A proline in a loop between two strands marks the binding site on this target, a C-type lysozyme inhibitor domain-containing protein from Sphingomonadales. The binder is an 85-residue minibinder with three helices. All structures and outcomes here are computed rather than measured, so every statement about binding is a prediction.

Target sequence: MRRSAPLALAAATLMLAACASTPARTGTSYDCDRGTRLVVNYLPNAAIVRVNGRQTMTLRSTPANMGQIYENKSGARLHRTGNSVTWNTALRSAPESCRVAMRPL

Starting binder: QSFFPEFRRAIRRYFPSSKRRIAERIVNRYKKIYNAKMEILMKIIDEAEERGDEERAERVQRRMMALSPRFQAELTKRMIRIANQ

Predicted complex (target, then binder):
Amino acid sequence: MRRSAPLALAAATLMLAACASTPARTGTSYDCDRGTRLVVNYLPNAAIVRVNGRQTMTLRSTPANMGQIYENKSGARLHRTGNSVTWNTALRSAPESCRVAMRPL
Amino acid sequence: QSFFPEFRRAIRRYFPSSKRRIAERIVNRYKKIYNAKMEILMKIIDEAEERGDEERAERVQRRMMALSPRFQAELTKRMIRIANQ
């Protein structure tokens, strides 16, 4: 009966990998240089972005040379490189630099 | 961002060679199904946003967020079953 040891090791590794790739349900919060606050839920092919606690946008992943780029047809764009993010919209096209928020509002 | 490469990596590292091919095939099948469902949902969101239907767009966004943990759980169950065979 040699079913338990390789299964337990494989299951633990798969569960760890799944947890590492899944963000928290509330998403990742960012503070941006010009005062914008973002809450972002990252998915394999998209990012769901809530701006200033109000508007929610769905951004599609697009090819990027570095990191991940997410954008929609309305001109919103989120570019993630590690823990650094830039954010802009058509109305505010100059990108803001954003960092992971360490404190509640 | 995708969790599918992590499953493939774990299969290569921890599964015996006799089980790797079928395990990888199942991961690839689930990835295709996941991507197809996501494309359908994003198309619905595009249409809702074009109409200004924010409530529908948010409902579909919640469905999209729920897919990832469901697919991860189902894949984990399938991998455990293969490992036990």
């Amino acid at each position: 009966m040699r079913r338990s040891a390789p299964l337990a090791l494989a299951a633990a590794t798969l569960m760890l990998a799944a947890c590492a790739s899944t963000p928290a349900r509330t998403g990742t919060s960012y503070d941006c240089d010009r005062g914008t606050r973002l809450v972002v839920n990252y998915l394999p092919n998209a990012a769901i972005v809530r701006v200033n606690g109000r508007q929610t946008m769905t951004l599609r992943s697009t090819p990027a040379n570095m990191g991940q780029i997410y954008e929609n047809k309305s001109g919103a764009r989120l570019h993630r490189t590690g823990n650094s993010v830039t954010w802009n919209t058509a109305l505010r096209s100059a990108p803001e630099s954003c960092r992971v928020a360490m404190r509640p509002l | 961002q995708s969790f599918f490469p992590e499953f493939r990596r774990a299969i290569r590292r921890y599964f015996p060679s006799s089980k790797r091919r079928i395990a990888e095939r199942i991961v690839n099948r689930y990835k295709k199904i996941y991507n197809a469902k996501m494309e359908i949902l994003m198309k619905i969101i595009d249409e809702a946003e074009e109409r200004g239907d924010e409530e529908r767009a948010e409902r579909v966004q919640r469905r999209m967020m729920a897919l990832s943990p469901r697919f991860q759980a189902e894949l984990t169950k399938r991998m455990i079953r293969i490992a036990n065979q």

That proline is target Pro44, and at the start binder Ser2, Phe3 and Tyr34 rest against it. The binder's second and third helices cross the target strands carrying Leu43, Ile48, Thr58 and Arg60, while its first helix lies along the target's N-terminal region.

## Variant 1: S2N

Ser2, in the binder's opening loop, rests against target Pro44. With S2N in place, the binder is predicted to outperform the starting design.

Asn2 keeps that contact, binder Phe4 joins it on the proline, and binder Gln1 gains a backbone-to-backbone hydrogen bond with target Tyr42. Asparagine may favor a loop shape that aligns the two backbones. S2N is carried forward.

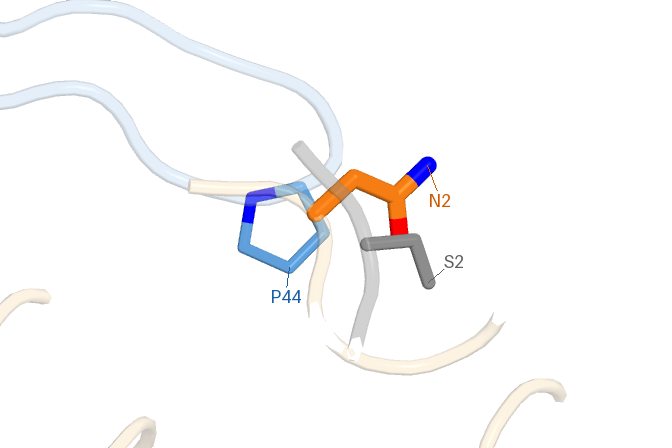
S2N beside target Pro44, with the old side chain in gray, the new one in orange and the target in blue. Each close-up shows one of several predicted models, with close polar atoms joined by dashes; some don't hold up in repeat predictions, and the text doesn't count them.

## Variant 2: M42F

Binder Met42, in helix 2, lies against target Thr58 and Arg60. The predicted effect of M42F on affinity is beneficial.

Phe42 keeps both partners and adds target Ala46, although binder Met64 loses touch with target Leu43. The broad, rigid ring probably covers this strand surface better than a flexible methionine. The best design so far now carries S2N+M42F.

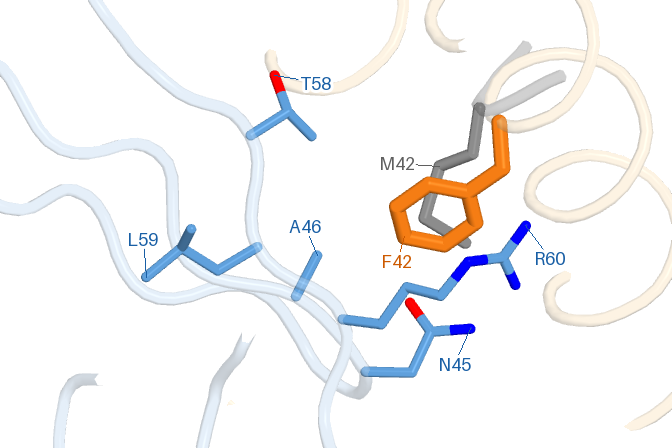
M42F with target Asn45, Ala46, Thr58, Leu59 and Arg60.

## Variant 3: E6V

Binder Glu6, in helix 1, has no lasting target contact in the best design so far. E6V yields a binder of equivalent predicted affinity.

Val6 meets target Leu16, but this small hydrophobic contact appears to add little. The mutation is not kept.

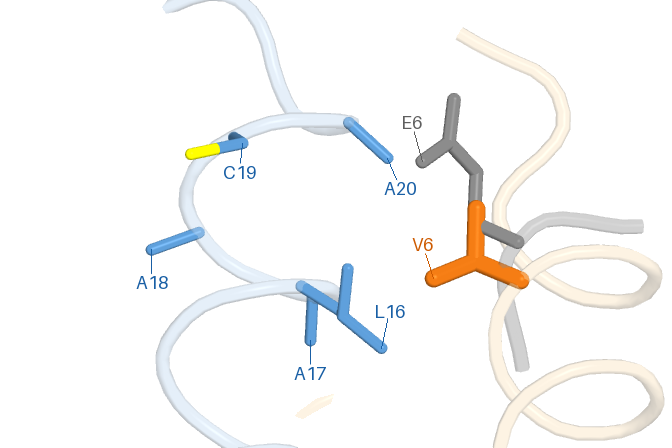
E6V with the target stretch from Leu16 to Ala20.

## Variant 4: F7D+I80P

Binder Phe7 in helix 1 and Ile80 in helix 3 make no consistent contact with the target at this stage. The F7D+I80P variant is modelled to engage the target less strongly than the best design so far.

Neither new residue finds a stable partner. The binder shifts, and its Phe42 reaches target Leu59, but its opening loop loses the bond to target Tyr42 and the contact of Asn2 with target Pro44. A charge replacing a hydrophobic residue, or a proline within a helix, could disturb the fold, and either may be responsible. Both are dropped.

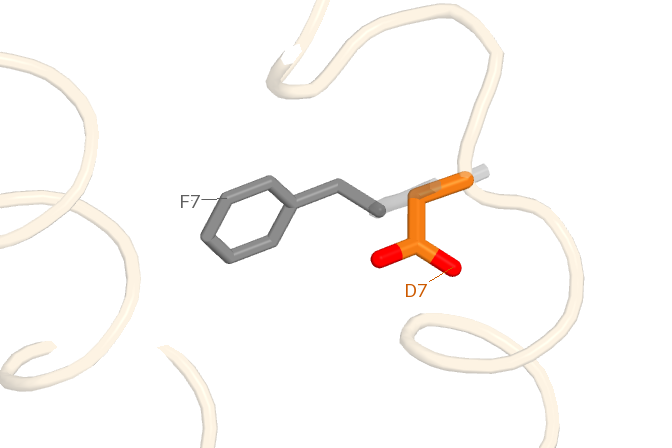
F7D, with the old binder laid onto the new pose and no target residue near enough to draw.

## Variant 5: Y34D+M65F

Binder Tyr34, in helix 2, leans on target Pro44, and binder Met65, in helix 3, touches target Asn41 and Ile48. The computed binding outlook for Y34D+M65F is likely negative.

Asp34 trades the proline contact for a hydrogen bond to target Asn45. Phe65 adds target Ala24 and Leu43, and binder Phe42 picks up target Leu59. Losing an aromatic ring against the proline is a plausible cost, though the bulk of Phe65 cannot be ruled out. Neither mutation is kept.

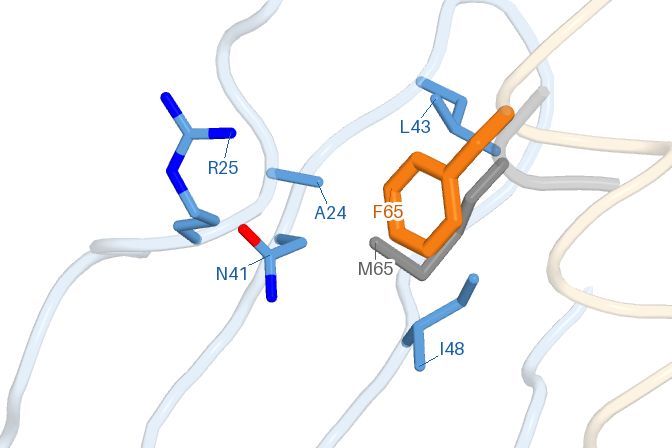
M65F with target Ala24, Arg25, Asn41, Leu43 and Ile48.

## Variant 6: M65T

This mutation shortens binder Met65, which contacts target Asn41 and Ile48. With M65T in place, the binder is predicted to match the best design so far.

Thr65 only grazes target Ala24, Asn41, Leu43 and Ile48, which suggests that close packing here is not essential. Met65 stays.

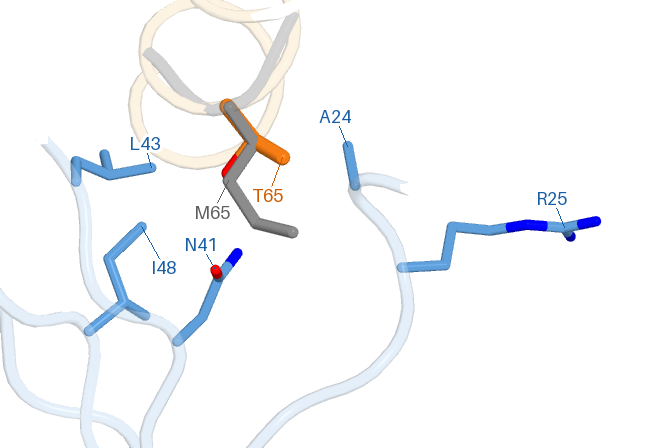
M65T facing target Ala24, Arg25, Asn41, Leu43 and Ile48.

## Variant 7: D46E

Binder Asp46, in helix 2, is just within reach of target Lys73. No effect on affinity is expected from D46E.

The longer Glu46 forms salt bridges with target Arg60 and Lys73. Elsewhere, binder Tyr14, Thr76 and Ala83 meet target Ala12, Ala17 and Leu9, respectively. The cost of desolvating and ordering flexible charged groups may cancel what the bridges offer. Asp46 is retained.

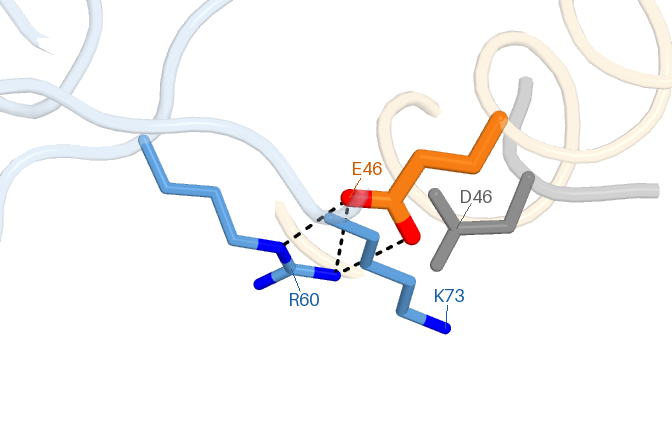
D46E with target Arg60 and Lys73.

## Variant 8: E54Y

Binder Glu54, in helix 3, brushes target Gln55. E54Y yields a binder computed to be on a par with the best design so far.

Tyr54 settles more fully against that glutamine, but covering a polar side chain at the rim of the site is probably worth little. The mutation is set aside.

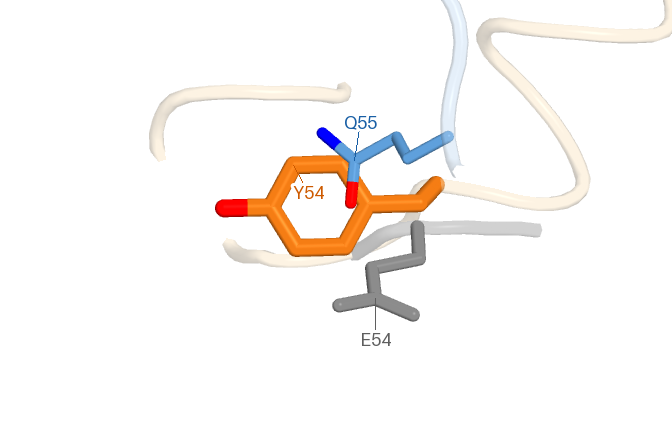
E54Y beside target Gln55.

## Variant 9: D46Y

An aromatic residue replaces binder Asp46, which lightly touches target Lys73. The D46Y variant is predicted to engage the target less strongly than the best design so far.

Tyr46 lies against the lysine but carries no charge. Since aspartate and glutamate fare alike, the likely loss is a negative charge near target Lys73 and Arg60. Asp46 stays.

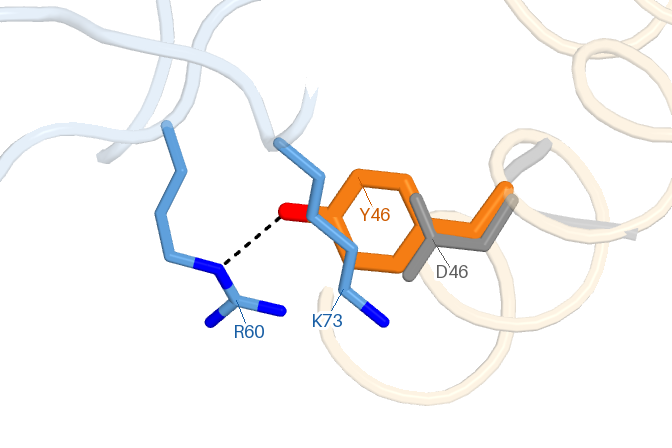
D46Y with target Arg60 and Lys73.

## Variant 10: Q1F+Y14A

Binder Gln1 shares a backbone hydrogen bond with target Tyr42, while binder Tyr14, in helix 1, has no regular partner. The computed binding outlook for Q1F+Y14A is likely neutral.

Phe1 preserves the bond, and Ala14 only skims target Leu7. A bond made through the main chain can plausibly survive a very different side chain. Neither mutation is carried forward.

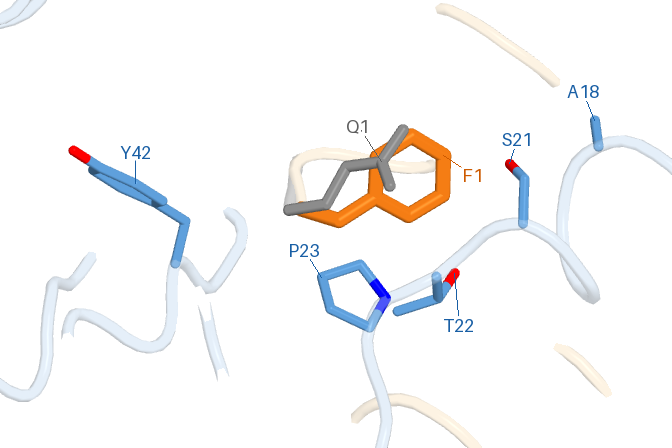
Q1F with target Ala18, Ser21, Thr22, Pro23 and Tyr42.

## Variant 11: N2M

Binder Asn2 sits against target Pro44. With N2M in place, the binder is predicted to underperform the best design so far.

Met2 still touches the proline, but the backbone bond between binder Gln1 and target Tyr42 disappears. This supports the idea that asparagine helps by shaping the loop, since serine also touches the proline without that bond forming. Asn2 is retained.

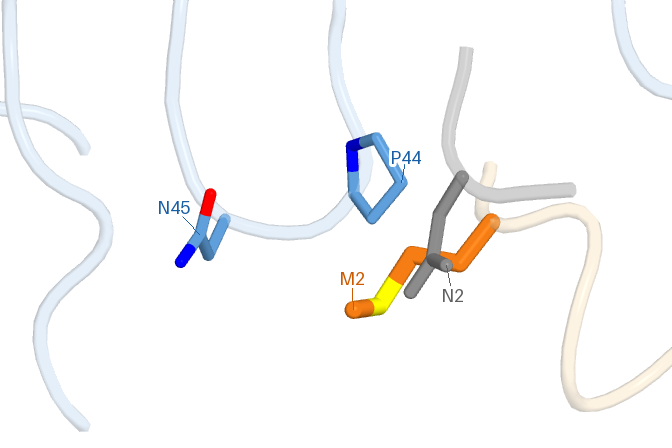
N2M with target Pro44 and Asn45.

## Variant 12: M65I

A branched side chain replaces binder Met65, next to target Asn41 and Ile48. The expected effect of M65I on affinity is essentially none.

Ile65 holds both contacts and adds target Ala24, while the binder's pose shifts. As with threonine, the patch seems to accept a new shape without rewarding it. Met65 stays.

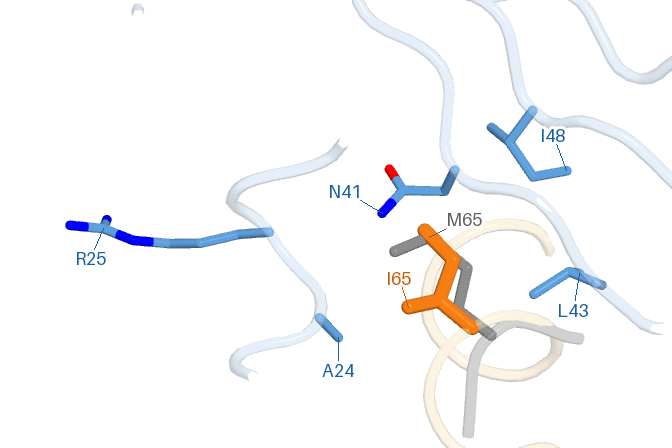
M65I near target Ala24, Arg25, Asn41, Leu43 and Ile48.

## Variant 13: N2V+Q61M

Binder Asn2 touches target Pro44. Binder Gln61, in helix 3, rests on target Ile48 and hydrogen-bonds to target Thr56 and Thr58. N2V+Q61M is predicted to yield a far looser binder than the best design so far.

Val2 stays on the proline, but binder Gln1 loses its bond to target Tyr42. Met61 touches both threonines without hydrogen-bonding and leaves the isoleucine, while binder Phe42 gains target Leu59. Losing hydrogen bonds in two separate places probably explains the large drop, though each mutation's share is unknown. Both are dropped.

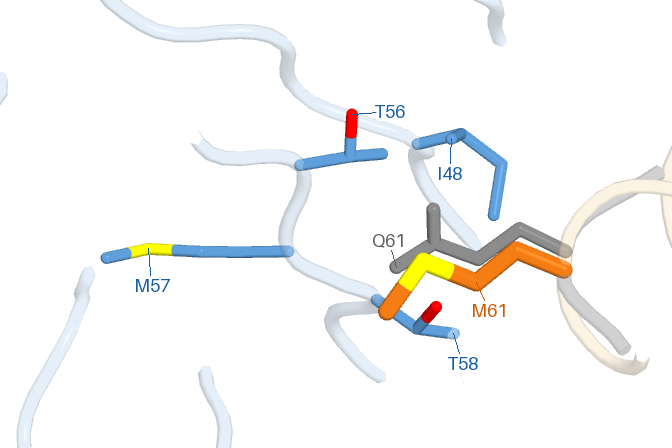
Q61M with target Ile48, Thr56, Met57 and Thr58.

## Variant 14: E54T+M65L

Binder Glu54 makes glancing contact with target Gln55, and binder Met65 meets target Asn41 and Ile48. The E54T+M65L variant is modelled to engage the target about as strongly as the best design so far.

Thr54 and Leu65 reproduce the old contacts, consistent with both positions being tolerant. Neither is kept.

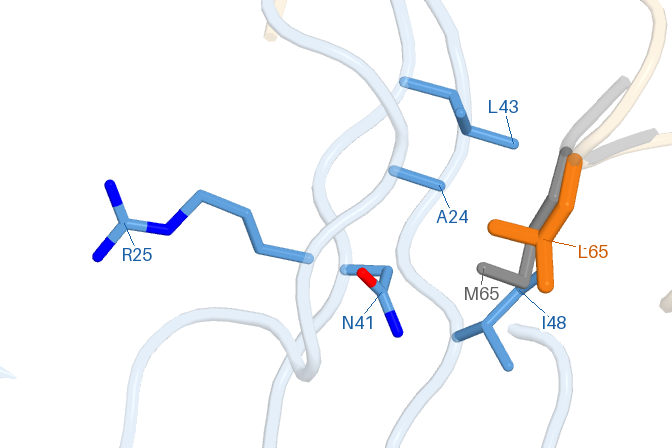
M65L with target Ala24, Arg25, Asn41, Leu43 and Ile48.

## Variant 15: I45A+P69A

Binder Ile45, in helix 2, lies against target Thr58, while binder Pro69, in helix 3, has no persistent target contact. The computed binding outlook for I45A+P69A is likely positive.

Ala45 still touches the threonine, and Ala69 remains without a partner. Binder Tyr34 gains a hydrogen bond to the backbone of target Pro44, binder Met65 reaches target Leu43, and binder Met38 leaves target Asn45. Removing the proline may regularize helix 3, and a smaller residue 45 may let helix 2 seat better, but the two effects cannot be separated. Both mutations join the best design so far.

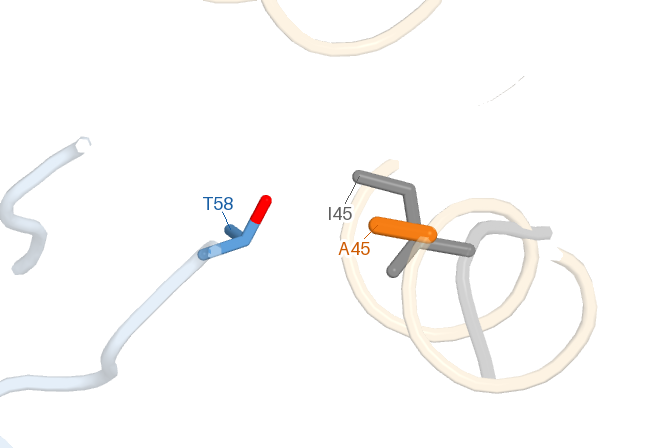
I45A beside target Thr58.

## Variant 16: F3W+F15I

Binder Phe3, at the start of helix 1, rests on target Pro44. Binder Phe15, in the following loop, has no lasting target contact. With F3W+F15I in place, the binder is predicted to match the best design so far.

Trp3 keeps the proline contact, Ile15 finds no stable partner, and binder Ile80 meets target Leu16. A phenyl ring may already supply what the proline can use. Neither mutation is kept.

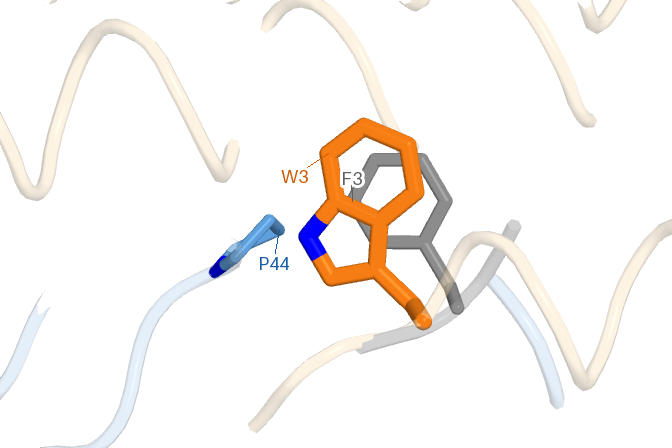
F3W beside target Pro44.

## Variant 17: N35L

Binder Asn35, in helix 2, hydrogen-bonds to target Asn45. No effect on affinity is expected from N35L.

Leu35 lies against the same asparagine, so packing perhaps makes up for the lost hydrogen bond. Asn35 stays.

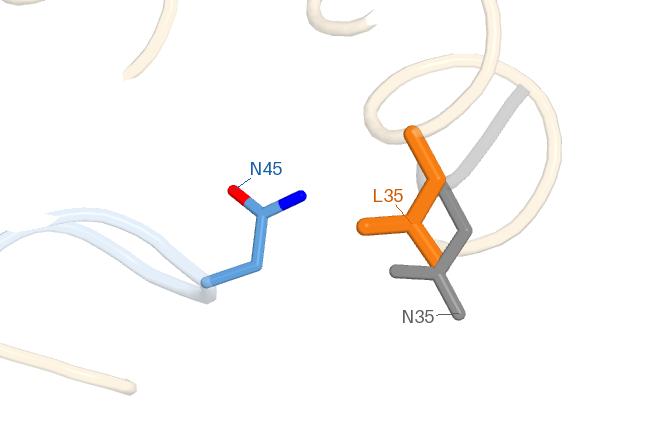
N35L beside target Asn45.

## The resulting design

The best design overall is variant 15, which carries S2N+M42F+I45A+P69A. It is predicted to bind far better than the start, and its interface is modelled with confidence.

Final binder: QNFFPEFRRAIRRYFPSSKRRIAERIVNRYKKIYNAKMEILFKIADEAEERGDEERAERVQRRMMALSARFQAELTKRMIRIANQ

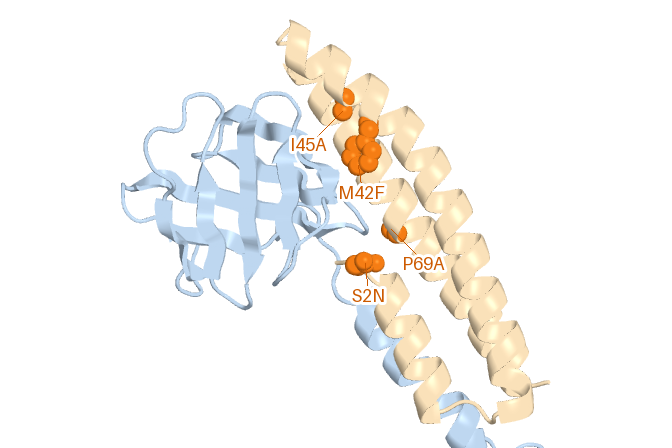
The final complex, with the target in pale blue, the binder in pale orange and side chains that differ from the start as orange spheres.

## What the predictions favor

At the target's Pro44 loop, the predictions favor a cluster of aromatic rings, supplied by binder Phe3, Phe4 and Tyr34. Asparagine is the best residue tried at binder position 2, apparently because it supports the backbone bond from position 1 to target Tyr42.

On the target's strands, they favor phenylalanine at binder position 42, covering target Ala46, Thr58 and Arg60, and an acidic residue at position 46 near target Lys73. Binder Gln61 hydrogen-bonds to target Thr56 and Thr58 and looks worth keeping, although it is never varied alone. Alanines at binder positions 45 and 69 are favored as a pair. The final model also has untested polar links from binder Glu39, Glu49 and Glu58 to target Arg60, Thr58 and Arg50, respectively.

Binder positions 6, 35, 54 and 65 accept other side chains with no predicted gain. The predictions argue against methionine at position 2 and tyrosine at 46. On the evidence of paired mutations only, they also caution against aspartate at 7 with proline at 80, aspartate at 34 with phenylalanine at 65, and above all hydrophobic replacements for both Asn2 and Gln61.